The binder covered a surface made largely of loops on a redoxin domain-containing protein from Bacteroidota. Exposed aromatic and other nonpolar side chains lay there among charged groups and stretches of backbone open to hydrogen bonding.

Target sequence: MKTARNFTFRMLMILFAIPVLAGKNPDRIPRMDFDTFESLLHKDNDTLYIVNFWATWCKPCVKELPDFEKIRTEYNGQKVSVLLVSLDFPNKHEELLIPFVDKNNLQSEVIHLIDVDANKWIDKVSSSWSGAIPATLIYKGEFRKFHEGQMSYEELKTIVESEK

Starting minibinder, 90 residues: MSEEKQLEYAKQFYNLALKRLKERLEELGVGELWEKNLEEIIQKAQDFTKIFEAQVFKHMPDVTDEEVLKLIENFAEMFVDYMVERLQSQ

Folding the sequences together gives this model.
């Protein structure tokens, strides 16, 4: 009977420790204000950055995500980076955004831009941007192209091949 | 969707956002922040309305009336959460 009691005590100690560690995990999808996020739009190196603004509630955004994932996969190991910037409602981070990323097996880097006063910062992304999504910024060094609206795989690939 | 209907939905969002903010400030016991900050509240509600219009009517042409009403609710909740935090941090 001592052995069974000792085993139960050890299992209880391990289980208690595990929940505490799990409660301290960092965000799987980082949440940023614009001031923190802005540096991701101005990296000065020879990588081509594809920055896509989207949300789970935006049907045309969701429809184009596979094309961005295809670019990410095709150019893996090359100097091409895909960043998926979610504009999902801040209170839907855990309810909608995280499950969507998991269900769709998104492999590109995802961040949640939670700075909802978009009128204050959209011009800092592109002076022509209305703030509406989907929208895509593509840049490398001095090259910078902004597109408001959907982009196909073929459109993305053309730009990547030209500027990589 | 007709331009008249788009304007009606934009007004619905604007009015709902303001109504919900006032109610939330009263529920939190800081209702005086409404009167003290009304000019900023109105300006921000107008700013959010412009973004709502561009998003829903320019880039979601297949959106249904039911989907628009759901987006109105979610955008209004987002506006209220933002404004409450902003007004209490002054």
């Amino acid at each position: 009977m001592k052995t069974a009691r000792n085993f139960t005590f050890r299992m209880l100690m391990i289980l208690f420790a595990i929940p505490v560690l799990a409660g301290k995990n960092p965000d799987r999808i980082p949440r940023m204000d614009f001031d923190t996020f802005e540096s991701l739009l101005h990296k000065d190196n020879d990588t081509l950055y594809i920055v896509n603004f989207w949300a789970t509630w935006c049907k045309p955004c969701v429809k184009e995500l596979p094309d961005f994932e295809k670019i990410r996969t095709e150019y893996n190991g090359q100097k091409v980076s895909v960043l998926l910037v979610s504009l999902d409602f801040p209170n839907k981070h855990e309810e909608l955004l995280i499950p969507f990323v998991d269900k769709n097996n998104l492999q590109s880097e995802v961040i949640h831009l939670i700075d909802v006063d978009a009128n204050k910062w959209i011009d800092k992304v592109s002076s022509s941007w209305s703030g509406a999504i989907p929208a895509t910024l593509i840049y490398k060094g001095e090259f910078r192209k902004f597109h408001e609206g959907q982009m196909s795989y073929e459109e993305l690939k053309t730009i990547v091949e030209s500027e990589k | 969707m007709s331009e008249e209907k788009q304007l009606e939905y934009a007004k619905q969002f604007y009015n709902l956002a303001l109504k919900r903010l006032k109610e939330r400030l009263e529920e939190l016991g800081v209702g005086e922040l409404w009167e003290k900050n009304l000019e900023e509240i109105i300006q921000k509600a107008q700013d959010f309305t412009k973004i709502f219009e561009a998003q829903v009517f320019k880039h979601m042409p297949d959106v249904t009336d039911e989907e628009v009403l759901k987006l109105i609710e979610n955008f209004a909740e987002m506006f209220v959460d933002y404004m409450v935090e902003r007004l209490q941090s002054q």

The binder's second and third helices lay against the target's Trp57, Phe89 and Val116, while the loop joining them reached the target's Pro60 and Glu148. Every structure and effect described here came from computational prediction, and none was measured. Each mutant was made from the running best, at first the starting design, and compared with it.

## Mutant 1: Asp47Ser

Upon Asp47Ser, the complex was predicted to form far less readily. In the binder's second helix, Asp47 had rested against the target's Asn119, despite the like charge of the target's Asp117 nearby. Serine removed that repulsion but found no lasting partner. The binder shifted, separating its Phe48 from Asp117 and breaking the salt bridge between its Lys58 and the target's Glu148.

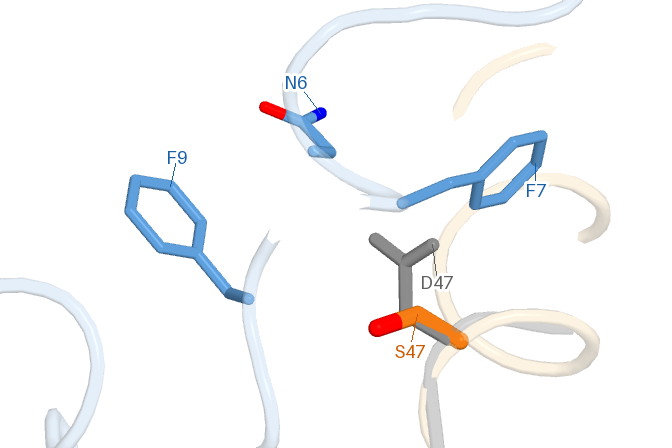
Asp47Ser, with the old binder laid onto the new pose, showing the old side chain in gray, the new one in orange and target residues Asn6, Phe7 and Phe9 in blue. Only one of the repeated predictions is pictured each time, with dashes for its possible hydrogen bonds; the text goes by what most predictions agree on, which may be fewer bonds.

## Mutant 2: Gln55Lys

In the Gln55Lys mutant, predicted recognition of the target was much poorer. Gln55, in the second helix, had touched the target's Trp57, Ala132 and Ile133 and hydrogen-bonded to the Ile133 backbone. The mutant could not be placed reliably, so its contacts are unknown, but a charge may be costly among these nonpolar neighbors.

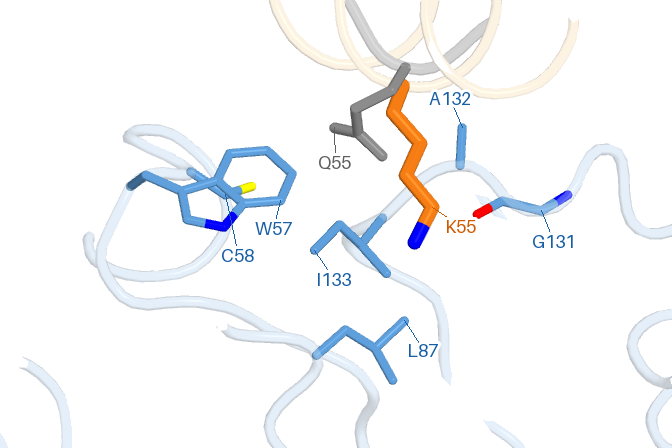
Gln55Lys laid onto the earlier pose, with target residues including Trp57, Ala132 and Ile133.

## Mutant 3: Asn74Asp

For the Asn74Asp mutant, the computed strength of binding grew greatly. This third-helix position lay against the target's Phe89 before and after, while the binder's Ile51 gained a contact with the target's Asn119. Aspartate keeps asparagine's shape but adds a negative charge, which may suit the target's nearby Lys92, although no salt bridge appeared. This mutant became the running best.

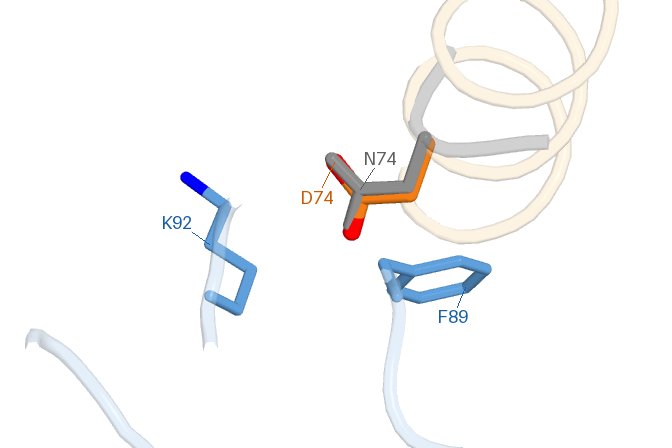
Asn74Asp with target residues Phe89 and Lys92.

## Mutant 4: Asp47Asn

Mutant Asp47Asn was predicted to behave as a weaker binder. Asparagine still touched the target's Asn119, but a backbone hydrogen bond to that residue disappeared, as did the contact from the binder's Ile51. Since serine had also fared poorly here, the carboxylate may help seat the helix against Asn119.

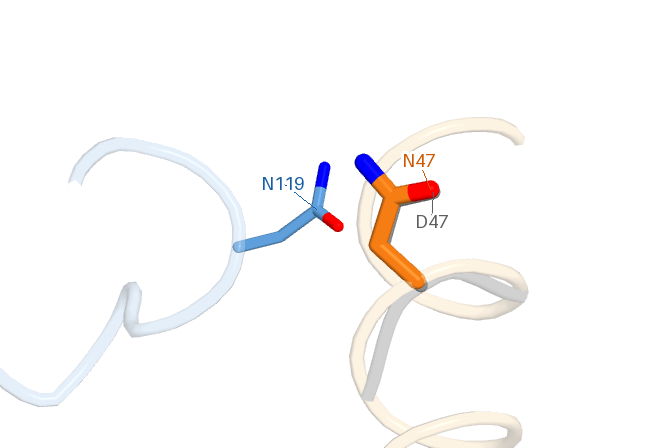
Asp47Asn with target residue Asn119.

## Mutant 5: Asp74Ala

Upon Asp74Ala, the modelled complex formed much less readily. Aspartate had lain against the target's Phe89, whereas the mutant settled into no dependable arrangement. Alanine removes both the charge and part of the side chain, and either loss could have mattered.

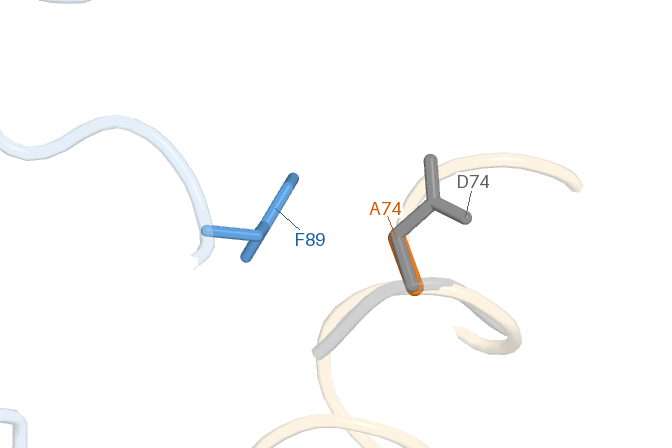
Asp74Ala laid onto the earlier pose, with target residue Phe89.

## Mutant 6: Glu77Leu

In the Glu77Leu mutant, recognition of the target was predicted to be far poorer. From the third helix, Glu77 had hydrogen-bonded to the target's Asn91, which leucine only grazed. A hydrocarbon side chain offers an amide no polar partner, so the lost bond was the likely cause.

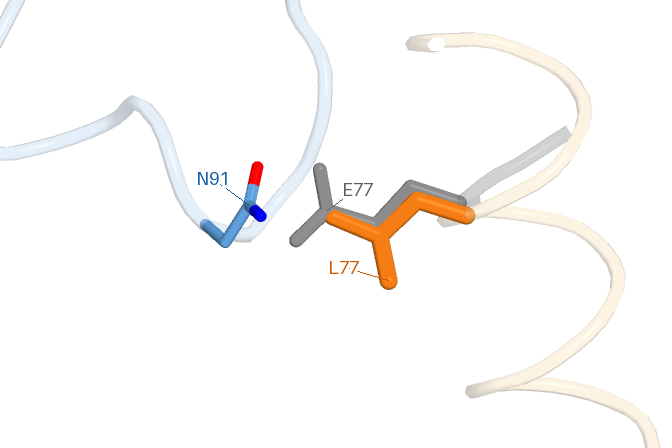
Glu77Leu with target residue Asn91.

## Mutant 7: Tyr82Leu

For the Tyr82Leu mutant, the expected strength of binding shrank sharply. Tyr82, in the third helix, had covered the target's Val116 and Asp117 and hydrogen-bonded to the latter. Leucine touched both but could not make the bond. The binder's Asp47 and Phe48 also lost contact with this region, and a new salt bridge from its Arg86 to Asp117 evidently did not compensate.

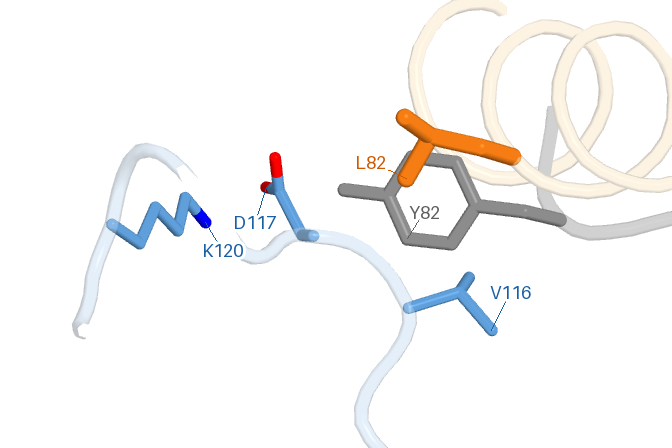
Tyr82Leu with target residues Val116, Asp117 and Lys120.

## Mutant 8: Lys44Leu

Mutant Lys44Leu behaved in the prediction as a severely compromised binder. Lys44, in the second helix, had formed a salt bridge with the target's Asp117, while leucine made no consistent contact. The binder's Phe48 and Ile51 lost their partners too, suggesting that the charge pair held this stretch of helix in place.

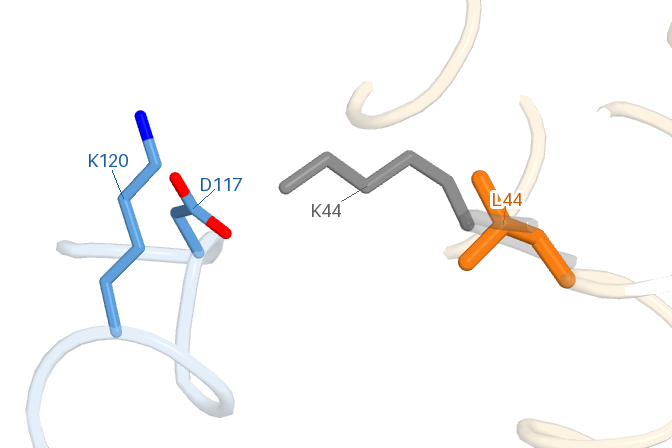
Lys44Leu with target residues Asp117 and Lys120.

## Mutant 9: Gln55Leu

Upon Gln55Leu, the complex was expected to form far less readily. Leucine still met the target's Trp57 but lost Ala132, Ile133 and the backbone hydrogen bond, and the binder's Asp47 left the target's Asn119. Taken with the lysine result, this suggests that the site favors a neutral amide able to pair with backbone.

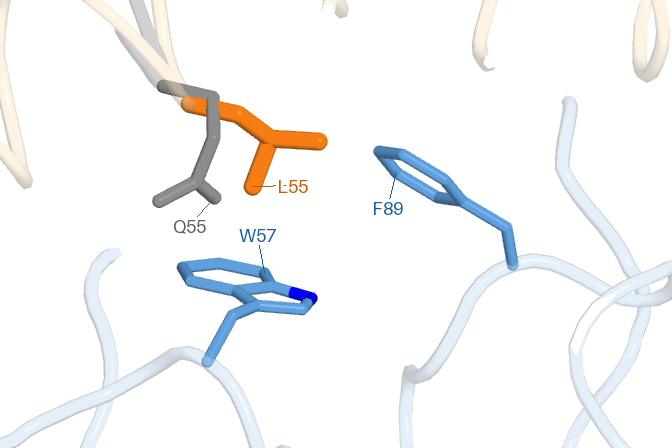
Gln55Leu, with the old binder laid onto the new pose, beside target residues Trp57 and Phe89.

## Mutant 10: Tyr82Lys

In the Tyr82Lys mutant, computed recognition of the target was much poorer. Lysine could in principle pair with the target's Asp117, but no trustworthy placement emerged. Like leucine, it lacks tyrosine's combination of a broad ring for the target's Val116 and a hydroxyl for Asp117, which may explain both results.

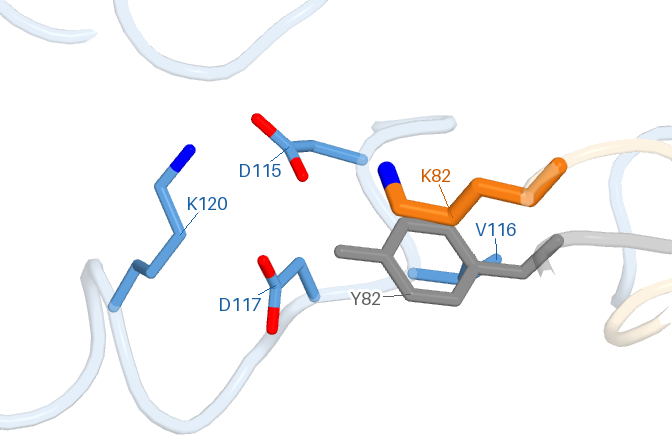
Tyr82Lys with target residues Asp115, Val116, Asp117 and Lys120.

## Mutant 11: Met78Phe

For the Met78Phe mutant, predicted binding strength fell steeply. From the third helix, phenylalanine touched the same target residues as methionine: Phe89, Pro90 and Val116. The losses came on the second helix, where Lys44 gave up its salt bridge and Asp47 and Phe48 parted from the target's Asn119 and Val116, respectively. The rigid ring may have propped the binder away where flexible methionine had fitted.

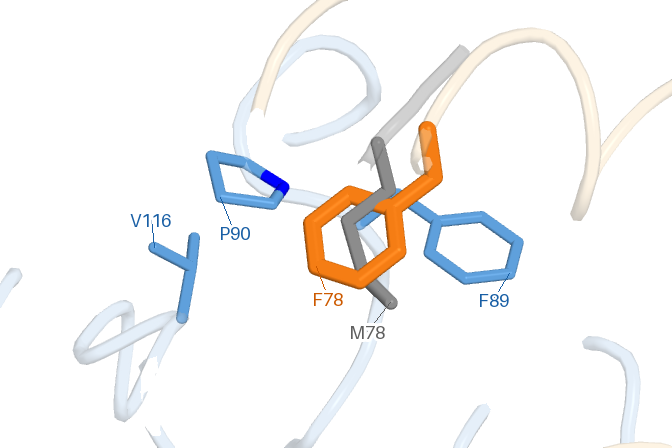
Met78Phe with target residues Phe89, Pro90 and Val116.

## Mutant 12: Phe48Met

Mutant Phe48Met was modelled as a much weaker binder. The ring of Phe48, in the second helix, had lain across the target's Val116 and Asp117. Methionine merely brushed Val116, and the binder's Ile51 lost the target's Asn119. Nonpolar character alone seemed insufficient without the ring's breadth.

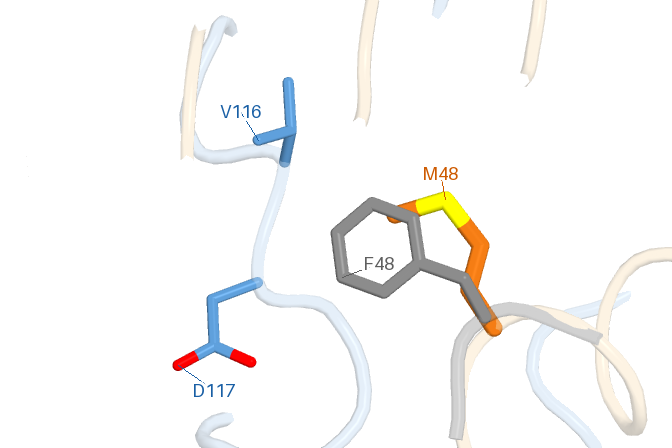
Phe48Met with target residues Val116 and Asp117.

## Mutant 13: His59Arg

Upon His59Arg, the predicted complex formed far less readily. In the binder's loop, His59 had touched the target's Ala132 and Glu148 and hydrogen-bonded to the latter. Arginine kept both neighbors and made a salt bridge with Glu148, while the binder's Ile51 lost the target's Asn119. These contacts do not readily explain so large a decline.

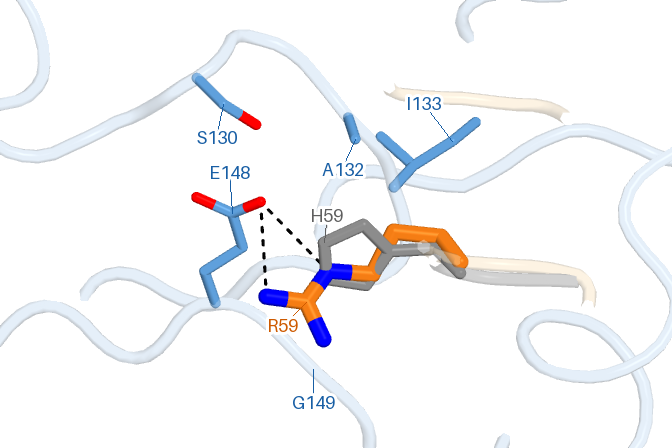
His59Arg with target residues including Ala132, Glu148 and Gly149.

## Mutant 14: Asp74Met

In the Asp74Met mutant, modelled recognition of the target was far poorer. Methionine reached the target's Trp57 as well as Phe89. The binder's Asp81 gained a hydrogen bond to the target's Asn91, but its Met78 lost the target's Pro90. Aspartate had now outperformed asparagine, alanine and methionine, pointing to charge as more useful here than added nonpolar contact.

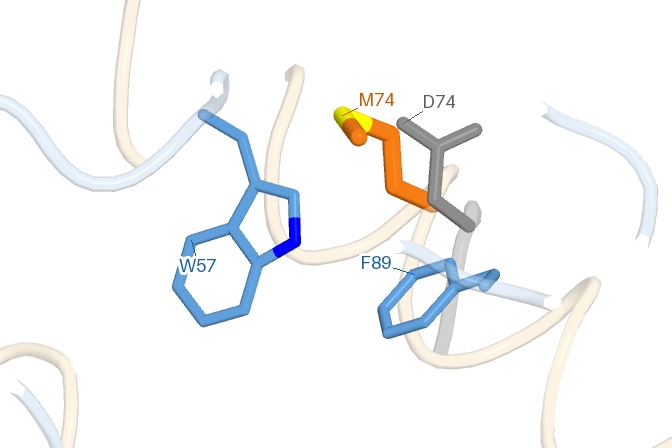
Asp74Met with target residues Trp57 and Phe89.

## Mutant 15: Met60Gln

For the Met60Gln mutant, the predicted strength of binding grew. Met60, in the binder's loop, had rested on the target's Trp57 and Pro60. Glutamine gave up Trp57, kept Pro60 and hydrogen-bonded to the backbone of the target's Ile133. The binder's Asp62 also gained a backbone hydrogen bond with the target's Lys59, although its His59 left the target's Ala132. The new polar links plausibly anchored the loop better. This mutant, still carrying Asn74Asp, became the running best.

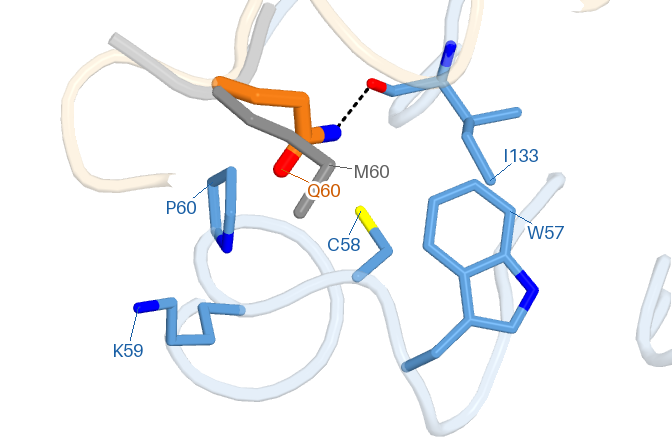
Met60Gln with target residues including Trp57, Lys59, Pro60 and Ile133.

## Mutant 16: Gln60Trp

Mutant Gln60Trp was predicted to bind about as well as the running best. Tryptophan spread over the target's Trp57, Cys58, Lys59 and Pro60, but the hydrogen bonds gained with glutamine disappeared. The binder's Gln55 traded the target's Trp57 for Ile133, and its Glu67 settled against Lys59. Broader packing apparently offset the lost bonds, and Gln60 was retained.

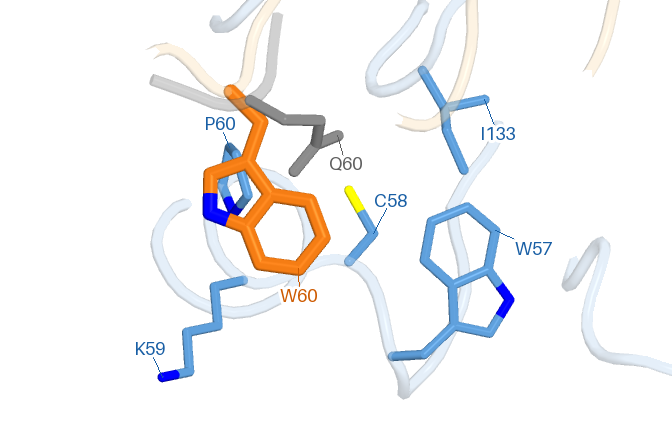
Gln60Trp with target residues Trp57, Cys58, Lys59, Pro60 and Ile133.

## Mutant 17: Glu77His

Upon Glu77His, the complex was computed to form about as readily. Histidine preserved the hydrogen bond to the target's Asn91 that leucine had lost, suggesting that the bond mattered more than a negative charge. The swap was not carried forward.

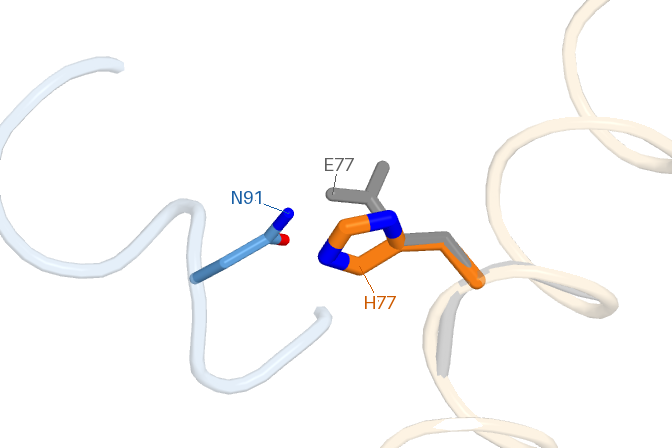
Glu77His with target residue Asn91.

## The final design

The best design overall combined Asn74Asp+Met60Gln. It was predicted to bind far better than the starting design, with a confidently modelled interface.

Final sequence: MSEEKQLEYAKQFYNLALKRLKERLEELGVGELWEKNLEEIIQKAQDFTKIFEAQVFKHQPDVTDEEVLKLIEDFAEMFVDYMVERLQSQ

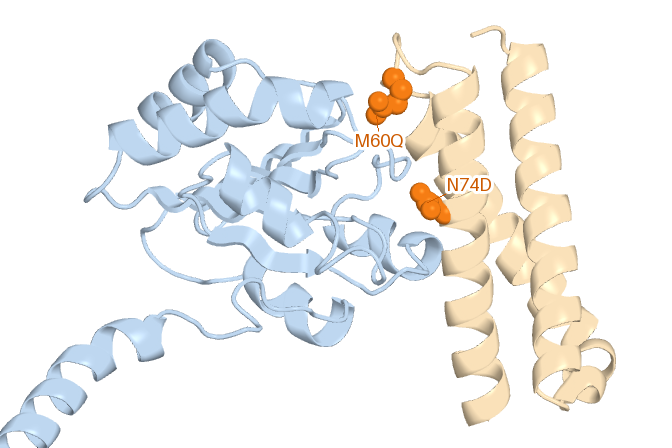
The whole final complex, with the target in pale blue, the binder in pale orange and the side chains changed by Asn74Asp+Met60Gln as orange spheres.

## What this target wants from a binder

The predictions favor well-fitted nonpolar side chains over the target's Trp57, Phe89, Pro90 and Val116, supplied by the binder's Phe48 and Met78 and the untested Leu71 and Phe75. Around the target's Asp117 and Asn119, they favor a positive lysine at binder position 44, aspartate at 47 and tyrosine's ring and hydroxyl at 82.

Elsewhere on the binder, they favor a short acidic side chain at 74, a neutral amide at 55, histidine at 59 facing the target's Glu148, and a hydrogen-bonding side chain at 77 for the target's Asn91. Exposed target backbone also offers partners: in the final design, the binder's Gln55 bonded to Gly131 and its Gln60 to Ile133, although tryptophan served about as well at 60.

The predictions argue against replacing the polar anchors with leucine, putting a positive charge at binder position 55, 59 or 82, and treating phenylalanine and methionine as interchangeable at 48 or 78. An added salt bridge or nonpolar contact is best judged alongside what the rest of the interface loses.